The binder covers a mostly helical face of an integron gene cassette protein from Pseudomonadota. This surface mixes exposed tryptophans with charged side chains and is bordered by two loops. The binder, a 72-residue miniprotein, meets it with its first helix, the following loop and part of its second helix.

Target sequence: MEAEDFYKETSIKITLGHLLLAWEVLSDKFSDLQSHDSLSEEERRAIWGLADLLENSLAENGVTEKPQAEWAALISKAKEYMKTVPVDFLE

Starting binder: STREEIERFSEKAAFKLRRIVRVGGADPEESAESLEEFLRQIEESGVDSPLLREVRENAERLLRKAREAIAQ

Modelled complex:
Amino acid sequence: MEAEDFYKETSIKITLGHLLLAWEVLSDKFSDLQSHDSLSEEERRAIWGLADLLENSLAENGVTEKPQAEWAALISKAKEYMKTVPVDFLE
Amino acid sequence: STREEIERFSEKAAFKLRRIVRVGGADPEESAESLEEFLRQIEESGVDSPLLREVRENAERLLRKAREAIAQ
């Protein structure tokens, strides 16, 4: 892999329900001011950048700021959706 | 290192504020409660950095807006 290959932009397809739940989990983990992690500065930047991309995509798809109860209900629906998504952990 | 700890805390605080805005930010009472607790946590941390100062200033501005909305 050459140095210029790292600048290549890629595209990923993700359903809105998956996107919602992924952002919820990621943002929750990084919002705990008391938590500790072993991530390096570079690794935190990668996760930070991903969370920002996911949040921008949520906004582009009409997912706006919500009261906590409405957000919790939305996340609960996203969890029900994710139960239907197949994932093969053995491959 | 202390510098890495300061940077890590400051970055987490930036994320926390973004989450506070998205989750509960549409309700002024929930927003005010979350922002007050957040600002208290920042104060208790003793952490100081350019990023954290900007995050704190934004949180204070949002808290003033929430309190104004509650007073309406």
């Amino acid at each position: 892999m050459e140095a210029e290959d790292f600048y290549k932009e890629t595209s990923i397809k993700i359903t809105l329900g998956h996107l919602l739940l992924a952002w919820e989990v990621l943002s929750d983990k990084f919002s705990d001011l008391q938590s500790h992690d072993s991530l390096s500065e570079e690794e935190r930047r990668a996760i930070w950048g991903l969370a920002d991309l996911l949040e921008n995509s949520l906004a582009e798809n009409g997912v706006t700021e919500k009261p906590q109860a409405e957000w919790a209900a939305l996340i609960s629906k996203a969890k029900e959706y994710m139960k239907t998504v197949p994932v093969d952990f053995l491959e | 290192s202390t510098r890495e700890e300061i940077e890590r805390f400051s970055e987490k605080a930036a994320f926390k504020l973004r989450r506070i805005v998205r989750v509960g930010g549409a309700d002024p009472e929930e927003s005010a409660e979350s922002l007050e607790e957040f600002l208290r946590q920042i104060e208790e941390s003793g952490v100081d950095s350019p990023l954290l100062r900007e995050v704190r200033e934004n949180a204070e501005r949002l808290l003033r807006k929430a309190r104004e909305a509650i007073a309406q």

Every structure and binding outcome here comes from computation, not from experiment. Each trial mutates the reference, meaning the best design so far, and is compared with it.

## Trial 1: position 27

The first mutation is D to L at position 27, a binder loop residue that only grazes target P67. Its predicted effect is a large drop in affinity. The variant cannot be placed reliably on the target. So slight a contact does not explain this, although aspartate may help shape the loop.

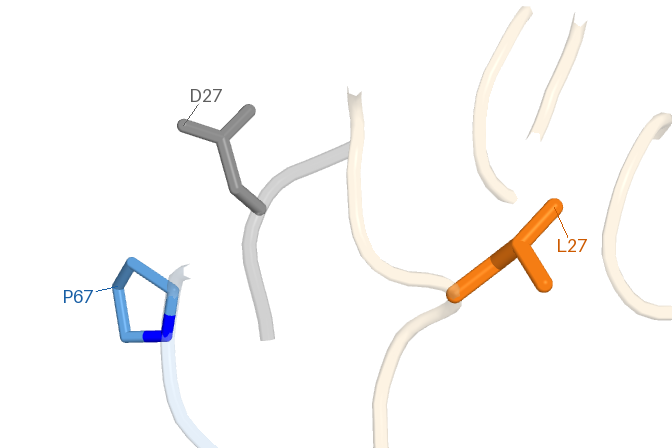
D to L at position 27, overlaid on the earlier pose near target P67, with the old side chain gray, the new one orange and target residues blue. In every panel, a dashed line is a polar contact in that particular model; the text goes by what most predictions agree on, which may be fewer bonds.

## Trial 2: positions 4 and 18

E to A at position 4 accompanies R to G at position 18. In the first helix, binder E4 forms a salt bridge with target R44, and binder R18 with target D52 and E55. The variant is predicted to bind less strongly than the reference. Neither new residue holds a steady contact, and salt bridges from binder positions 8, 11 and 12 also disappear. Lost charge pairing is a likely cause, and glycine may also loosen the helix.

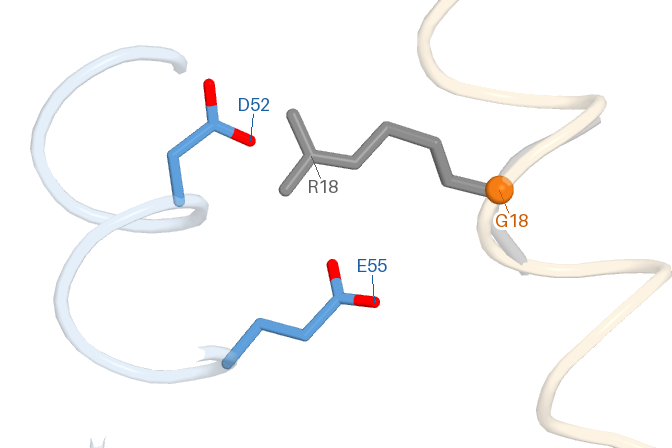
R to G at position 18, beside target D52 and E55.

## Trial 3: position 24

The mutation is G to Y at position 24, where the binder loop makes a backbone-to-backbone hydrogen bond with target K66. With this change, computed affinity falls sharply. Tyrosine rests against target Q68, but the backbone bond is gone. The loop probably needs glycine's small size or flexibility to approach so closely.

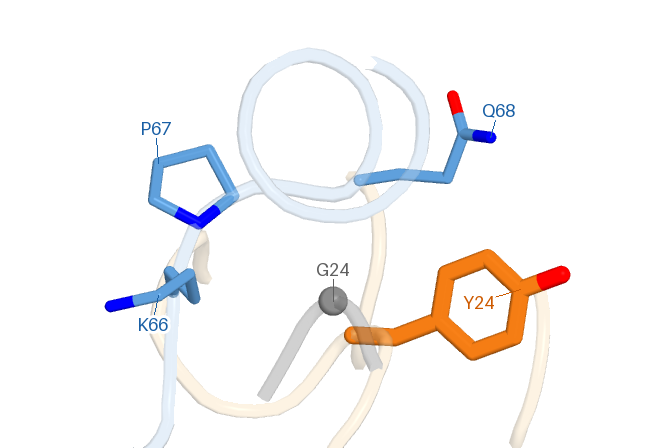
G to Y at position 24, with target K66, P67 and Q68.

## Trial 4: positions 15 and 34

F to M at position 15 is paired with S to D at position 34. Binder F15 lies against target W48 and A51, while S34, in the second helix, brushes target Q68. The prediction is an improvement, and this variant becomes the reference. Methionine keeps target W48 and reaches S27, F30 and S31, while aspartate hydrogen-bonds to target Q68. Either the flexible chain's fit or the added bond could be responsible.

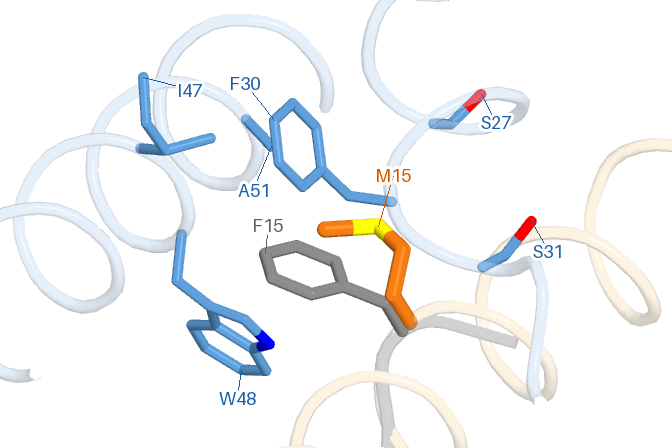
F to M at position 15, among target S27, F30, S31, W48 and A51.

## Trial 5: position 8

Next comes R to N at position 8. The arginine pairs with target D37, hydrogen-bonds to the backbone of target L39 and lies against the like-charged target R44. The mutation is expected to leave the binder about as able to bind, so the reference stays. Asparagine retains only the contact with R44. Relief from repulsion may offset the lost bonds.

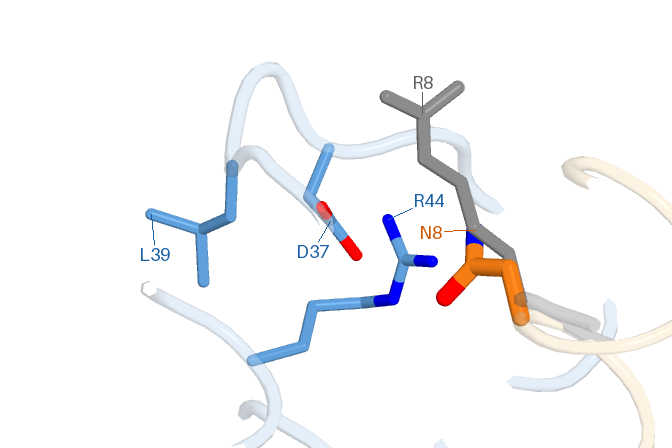
R to N at position 8, near target D37, L39 and R44.

## Trial 6: positions 11 and 30

This trial combines E to W at position 11 with E to V at position 30. Binder E11 pairs with target R44, and binder E30 hydrogen-bonds to the backbone of target Q68. Together the mutations greatly weaken predicted binding. Tryptophan meets target W48 and valine still touches Q68, but both polar interactions vanish, as do the bonds from binder R8. The new contacts apparently fail to compensate.

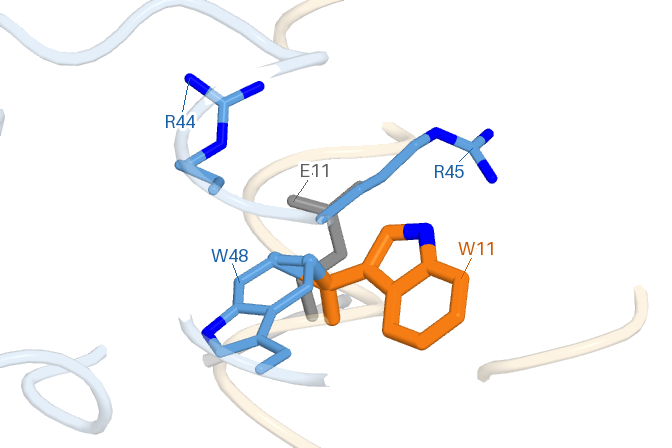
E to W at position 11, with target R44, R45 and W48.

## Trial 7: position 24

G to I at position 24 replaces the glycine bonded to the backbone of target K66. In the model, this lowers affinity greatly. Isoleucine touches target Q68 and W71 but, like tyrosine, gives up the backbone bond. The shared result suggests that this turn accommodates bulk poorly.

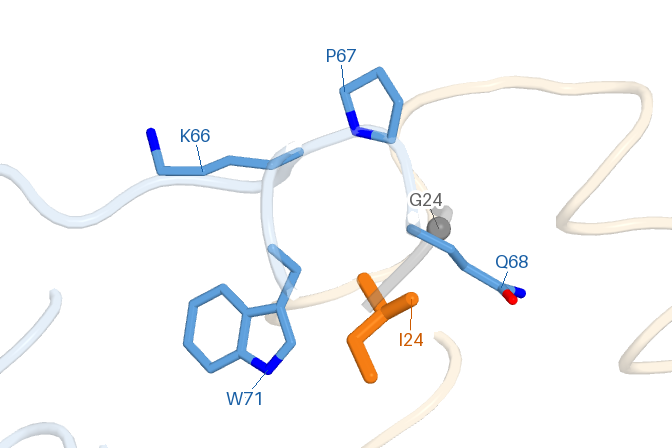
G to I at position 24, with target K66, P67, Q68 and W71.

## Trial 8: position 19

The mutation is R to W at position 19. This first-helix arginine forms salt bridges with target E24 and D28 and a hydrogen bond with target S27. The variant is predicted to bind far less strongly than the reference, and no dependable bound arrangement emerges. A rigid, neutral ring is presumably a poor partner for this acidic patch.

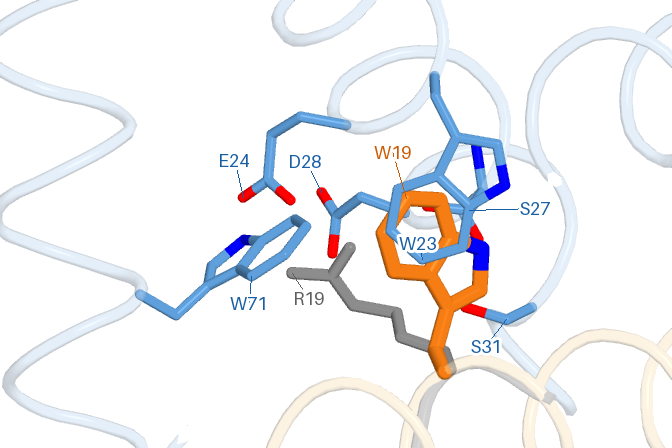
R to W at position 19, overlaid on the earlier pose near target E24, S27 and D28.

## Trial 9: position 12

K to N at position 12 replaces a lysine that hydrogen-bonds to target S35 and pairs with target D37. With this substitution, affinity is expected to increase, and the variant becomes the reference. Asparagine nestles against target F30 and S31 and hydrogen-bonds to target R44 and the D32 backbone. In this setting, a short amide's close fit seems to outweigh a salt bridge.

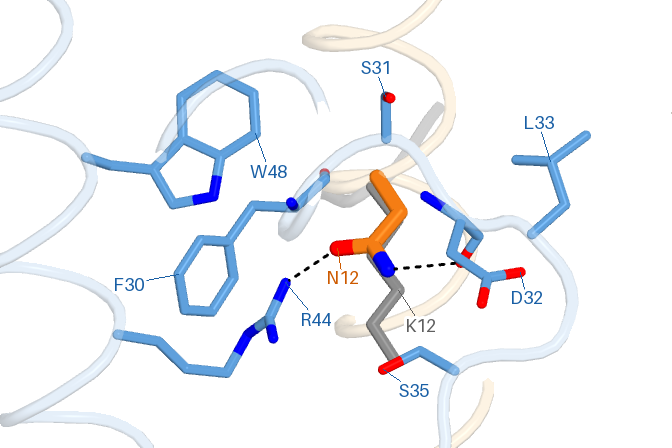
K to N at position 12, among target F30, S31, D32, S35 and R44.

## Trial 10: positions 22, 23 and 34

The mutations are R to F at position 22, V to E at position 23 and D to Y at position 34. Binder R22 lies against target W23 and W71, pairs with E55 and bonds to the V63 and K66 backbones. Binder V23 touches target W71, and binder D34 bonds to target Q68. The computed result is a severe regression, with no trustworthy placement of the binder. Removing arginine's bonds and putting a charge beside tryptophan could both contribute, but no mutation can be singled out.

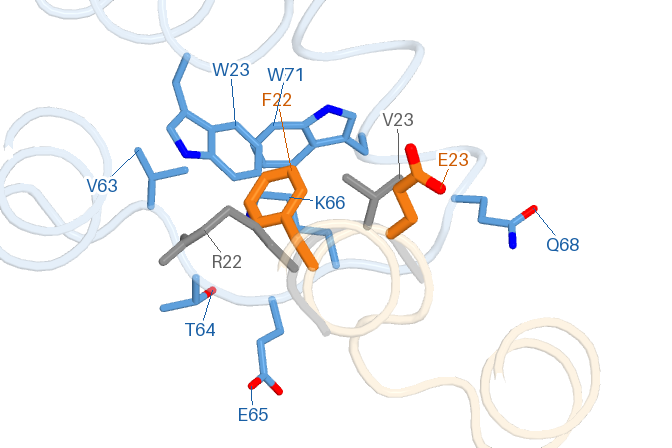
R to F at position 22 and V to E at position 23, overlaid on the earlier pose near target W23, V63, K66 and W71.

## Trial 11: positions 8, 11 and 16

R to E at position 8 joins E to M at position 11 and K to H at position 16. Binder R8 touches target R44, E11 pairs with that arginine and touches target W48, and K16 touches target S31. The combination is predicted to leave the binder much less able to bind. Methionine spreads across target R44, R45 and W48, and histidine bonds to the S31 backbone. Binder E8 pairs with target R44 but sits near the acidic D37. That repulsion, and binder N12's lost bond to R44, may outweigh the gains.

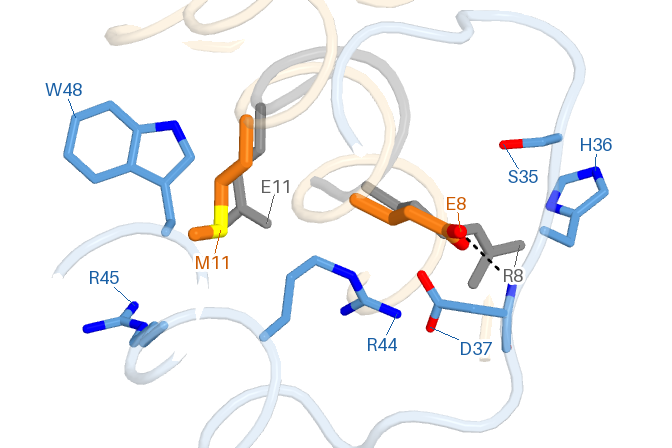
R to E at position 8 and E to M at position 11, near target D37, R44, R45 and W48.

## Trial 12: position 8

R to N at position 8 returns, now with asparagine at binder position 12 and the arginine touching only target R44. The mutation greatly weakens modelled binding. The new asparagine keeps that contact and adds a hydrogen bond to R44, so the contacts do not explain the loss. The contrast with trial 5 suggests that positions 8 and 12 depend on each other.

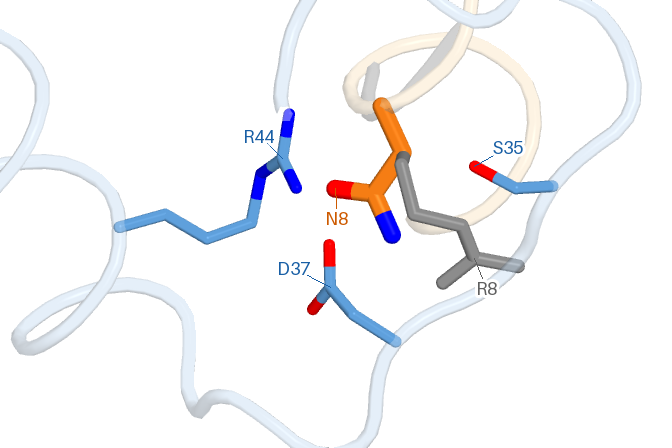
R to N at position 8, with target S35, D37 and R44.

## Trial 13: positions 8 and 47

R to N at position 8, beside target R44, is combined with V to I at position 47, a binder loop residue with no steady target contact. The pair lowers predicted affinity. Binder N8 again bonds to R44, and isoleucine stays off the interface. The loss is milder than in trial 12, for reasons the contacts do not reveal.

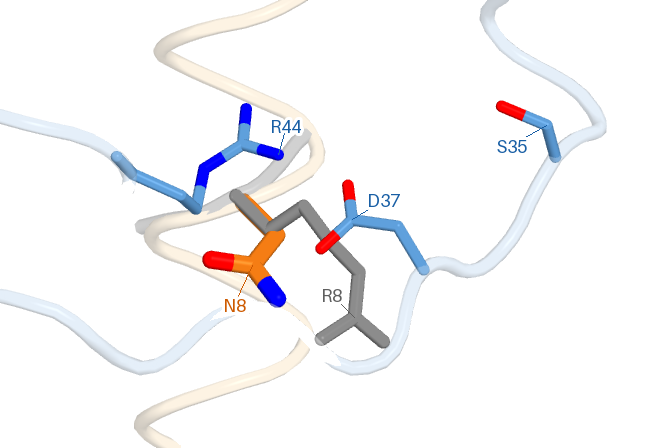
R to N at position 8, near target S35, D37 and R44.

## Trial 14: positions 38 and 41

F to I at position 38 and Q to Y at position 41 alter second-helix residues that both rest against target L33. The variant is predicted to bind far less strongly, and its position on the target is uncertain. The reshaped side chains may fit poorly around the leucine or disturb the binder's own helices.

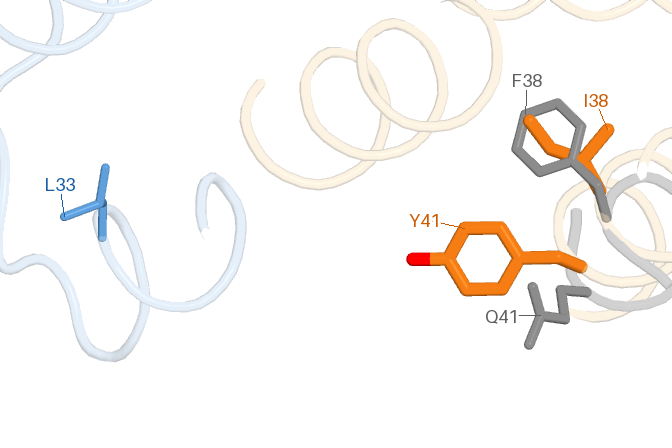
F to I at position 38 and Q to Y at position 41, with target L33.

## Trial 15: positions 9, 15 and 22

The mutations are F to M at position 9, M to K at position 15 and R to M at position 22. Binder F9 touches target L33, M15 contacts target S27, F30, S31 and W48, and R22 bonds to target E55, V63 and K66. With these changes, computed affinity decreases steeply. Binder M9 keeps L33, while K15 gains a salt bridge to target D52 but leaves S27 and F30, and binder R18 loses its own bridge to D52. Binder M22 retains the K66 bond but not those to E55 and V63. Poorer packing and lost polar anchors may both matter.

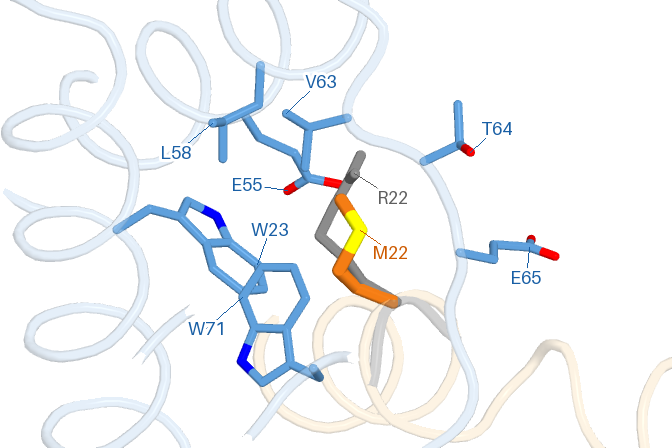
R to M at position 22, among target W23, E55, V63, T64 and W71.

## Trial 16: positions 11, 27 and 30

E to D at position 11 comes with D to E at position 27 and E to L at position 30. Binder E11 contacts target R44 and W48, D27 skims target P67, and E30 bonds to the target Q68 backbone. The prediction is a large step down from the reference. Binder D11 preserves the R44 salt bridge, and E27 bonds to the Q68 backbone. However, L30 merely touches Q68, and binder D34 and N12 lose their bonds to Q68 and R44 respectively. Keeping the charges at 11 and 27 is apparently not enough to protect this network.

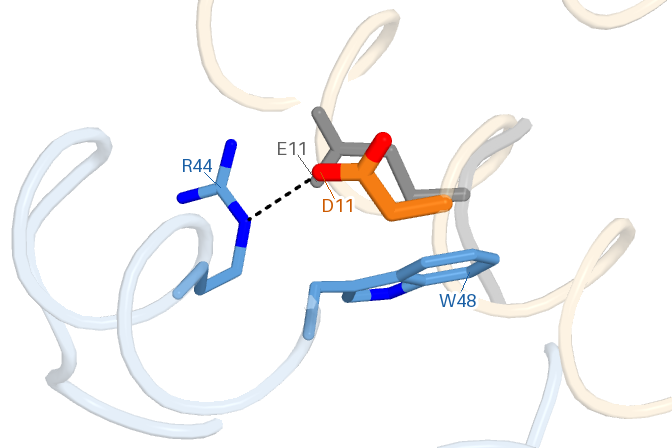
E to D at position 11, beside target R44 and W48.

## Trial 17: positions 8, 11 and 12

The mutations are R to N at position 8, E to F at position 11 and N to K at position 12. Binder R8 touches target R44, E11 contacts target R44 and W48, and N12 engages target F30, S31, D32 and R44. The variant is expected to be better able to bind, and it becomes the reference.

Phenylalanine settles among target F30, I47, W48 and R44. Binder N8 bonds to the target L39 backbone, and the restored K12 to the S35 and D37 backbones. This sequence differs from the neutral variant of trial 5 only at position 11, which points to phenylalanine filling a largely hydrophobic pocket. Tryptophan and methionine, tried with other mutations, reached neither F30 nor I47.

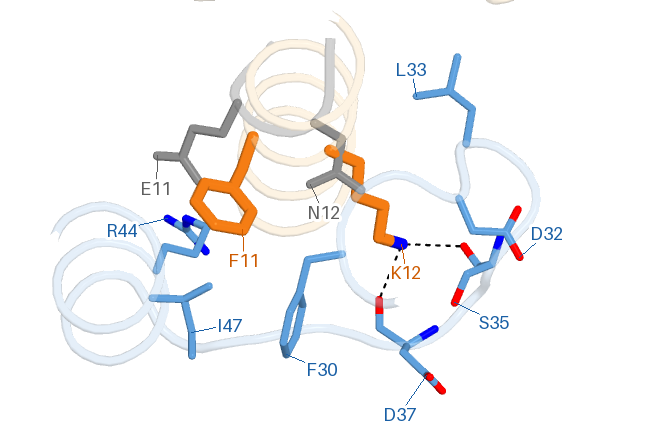
N to K at position 12 and E to F at position 11, with target F30, S35, D37, R44 and I47.

## Trial 18: positions 11, 12 and 30

F to G at position 11 accompanies K to Y at position 12 and E to F at position 30. Binder F11 occupies the pocket beside target W48, K12 bonds to the target S35 and D37 backbones, and E30 to that of Q68. These mutations greatly weaken predicted binding. Tyrosine makes broad contact, including target F30 and W48, but glycine scarcely reaches W48 and the new phenylalanine only grazes Q68. The vacated pocket and lost Q68 bond are plausible causes.

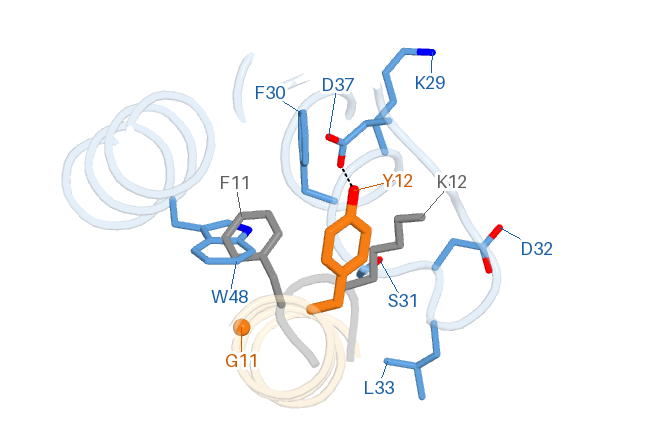
K to Y at position 12 and F to G at position 11, near target F30, S31, D32, D37 and W48.

## The resulting design

The best design overall is that of trial 17, with a confidently modelled interface and far better predicted binding than the start. It carries R to N at position 8, E to F at position 11, F to M at position 15 and S to D at position 34.

Final binder: STREEIENFSFKAAMKLRRIVRVGGADPEESAEDLEEFLRQIEESGVDSPLLREVRENAERLLRKAREAIAQ

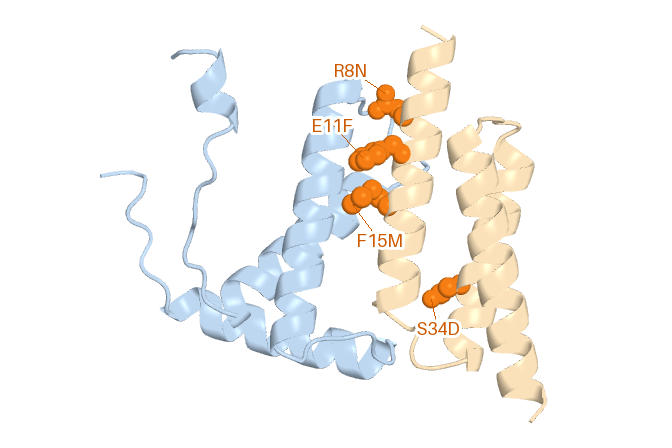
The final complex, with the target pale blue, the binder pale orange and side chains that differ from the start as orange spheres.

The predictions favor a hydrophobic center, with binder F11 and M15 against target F30 and W48. Around it, they favor arginines at binder positions 18, 19 and 22, facing the target's acidic residues and tryptophans. Positions 8 and 12 need polar side chains chosen together, since asparagine at both fares poorly. Binder E30 and D34 supply hydrogen bonds to target Q68, and F9, F38 and Q41 cover target L33, although these were only changed in combinations.

The clearest things to avoid are bulk in place of binder G24, leucine in place of D27 and tryptophan in place of R19. On this target, the predictions favor filling the central pocket while preserving the binder's loop and the polar bonds around it.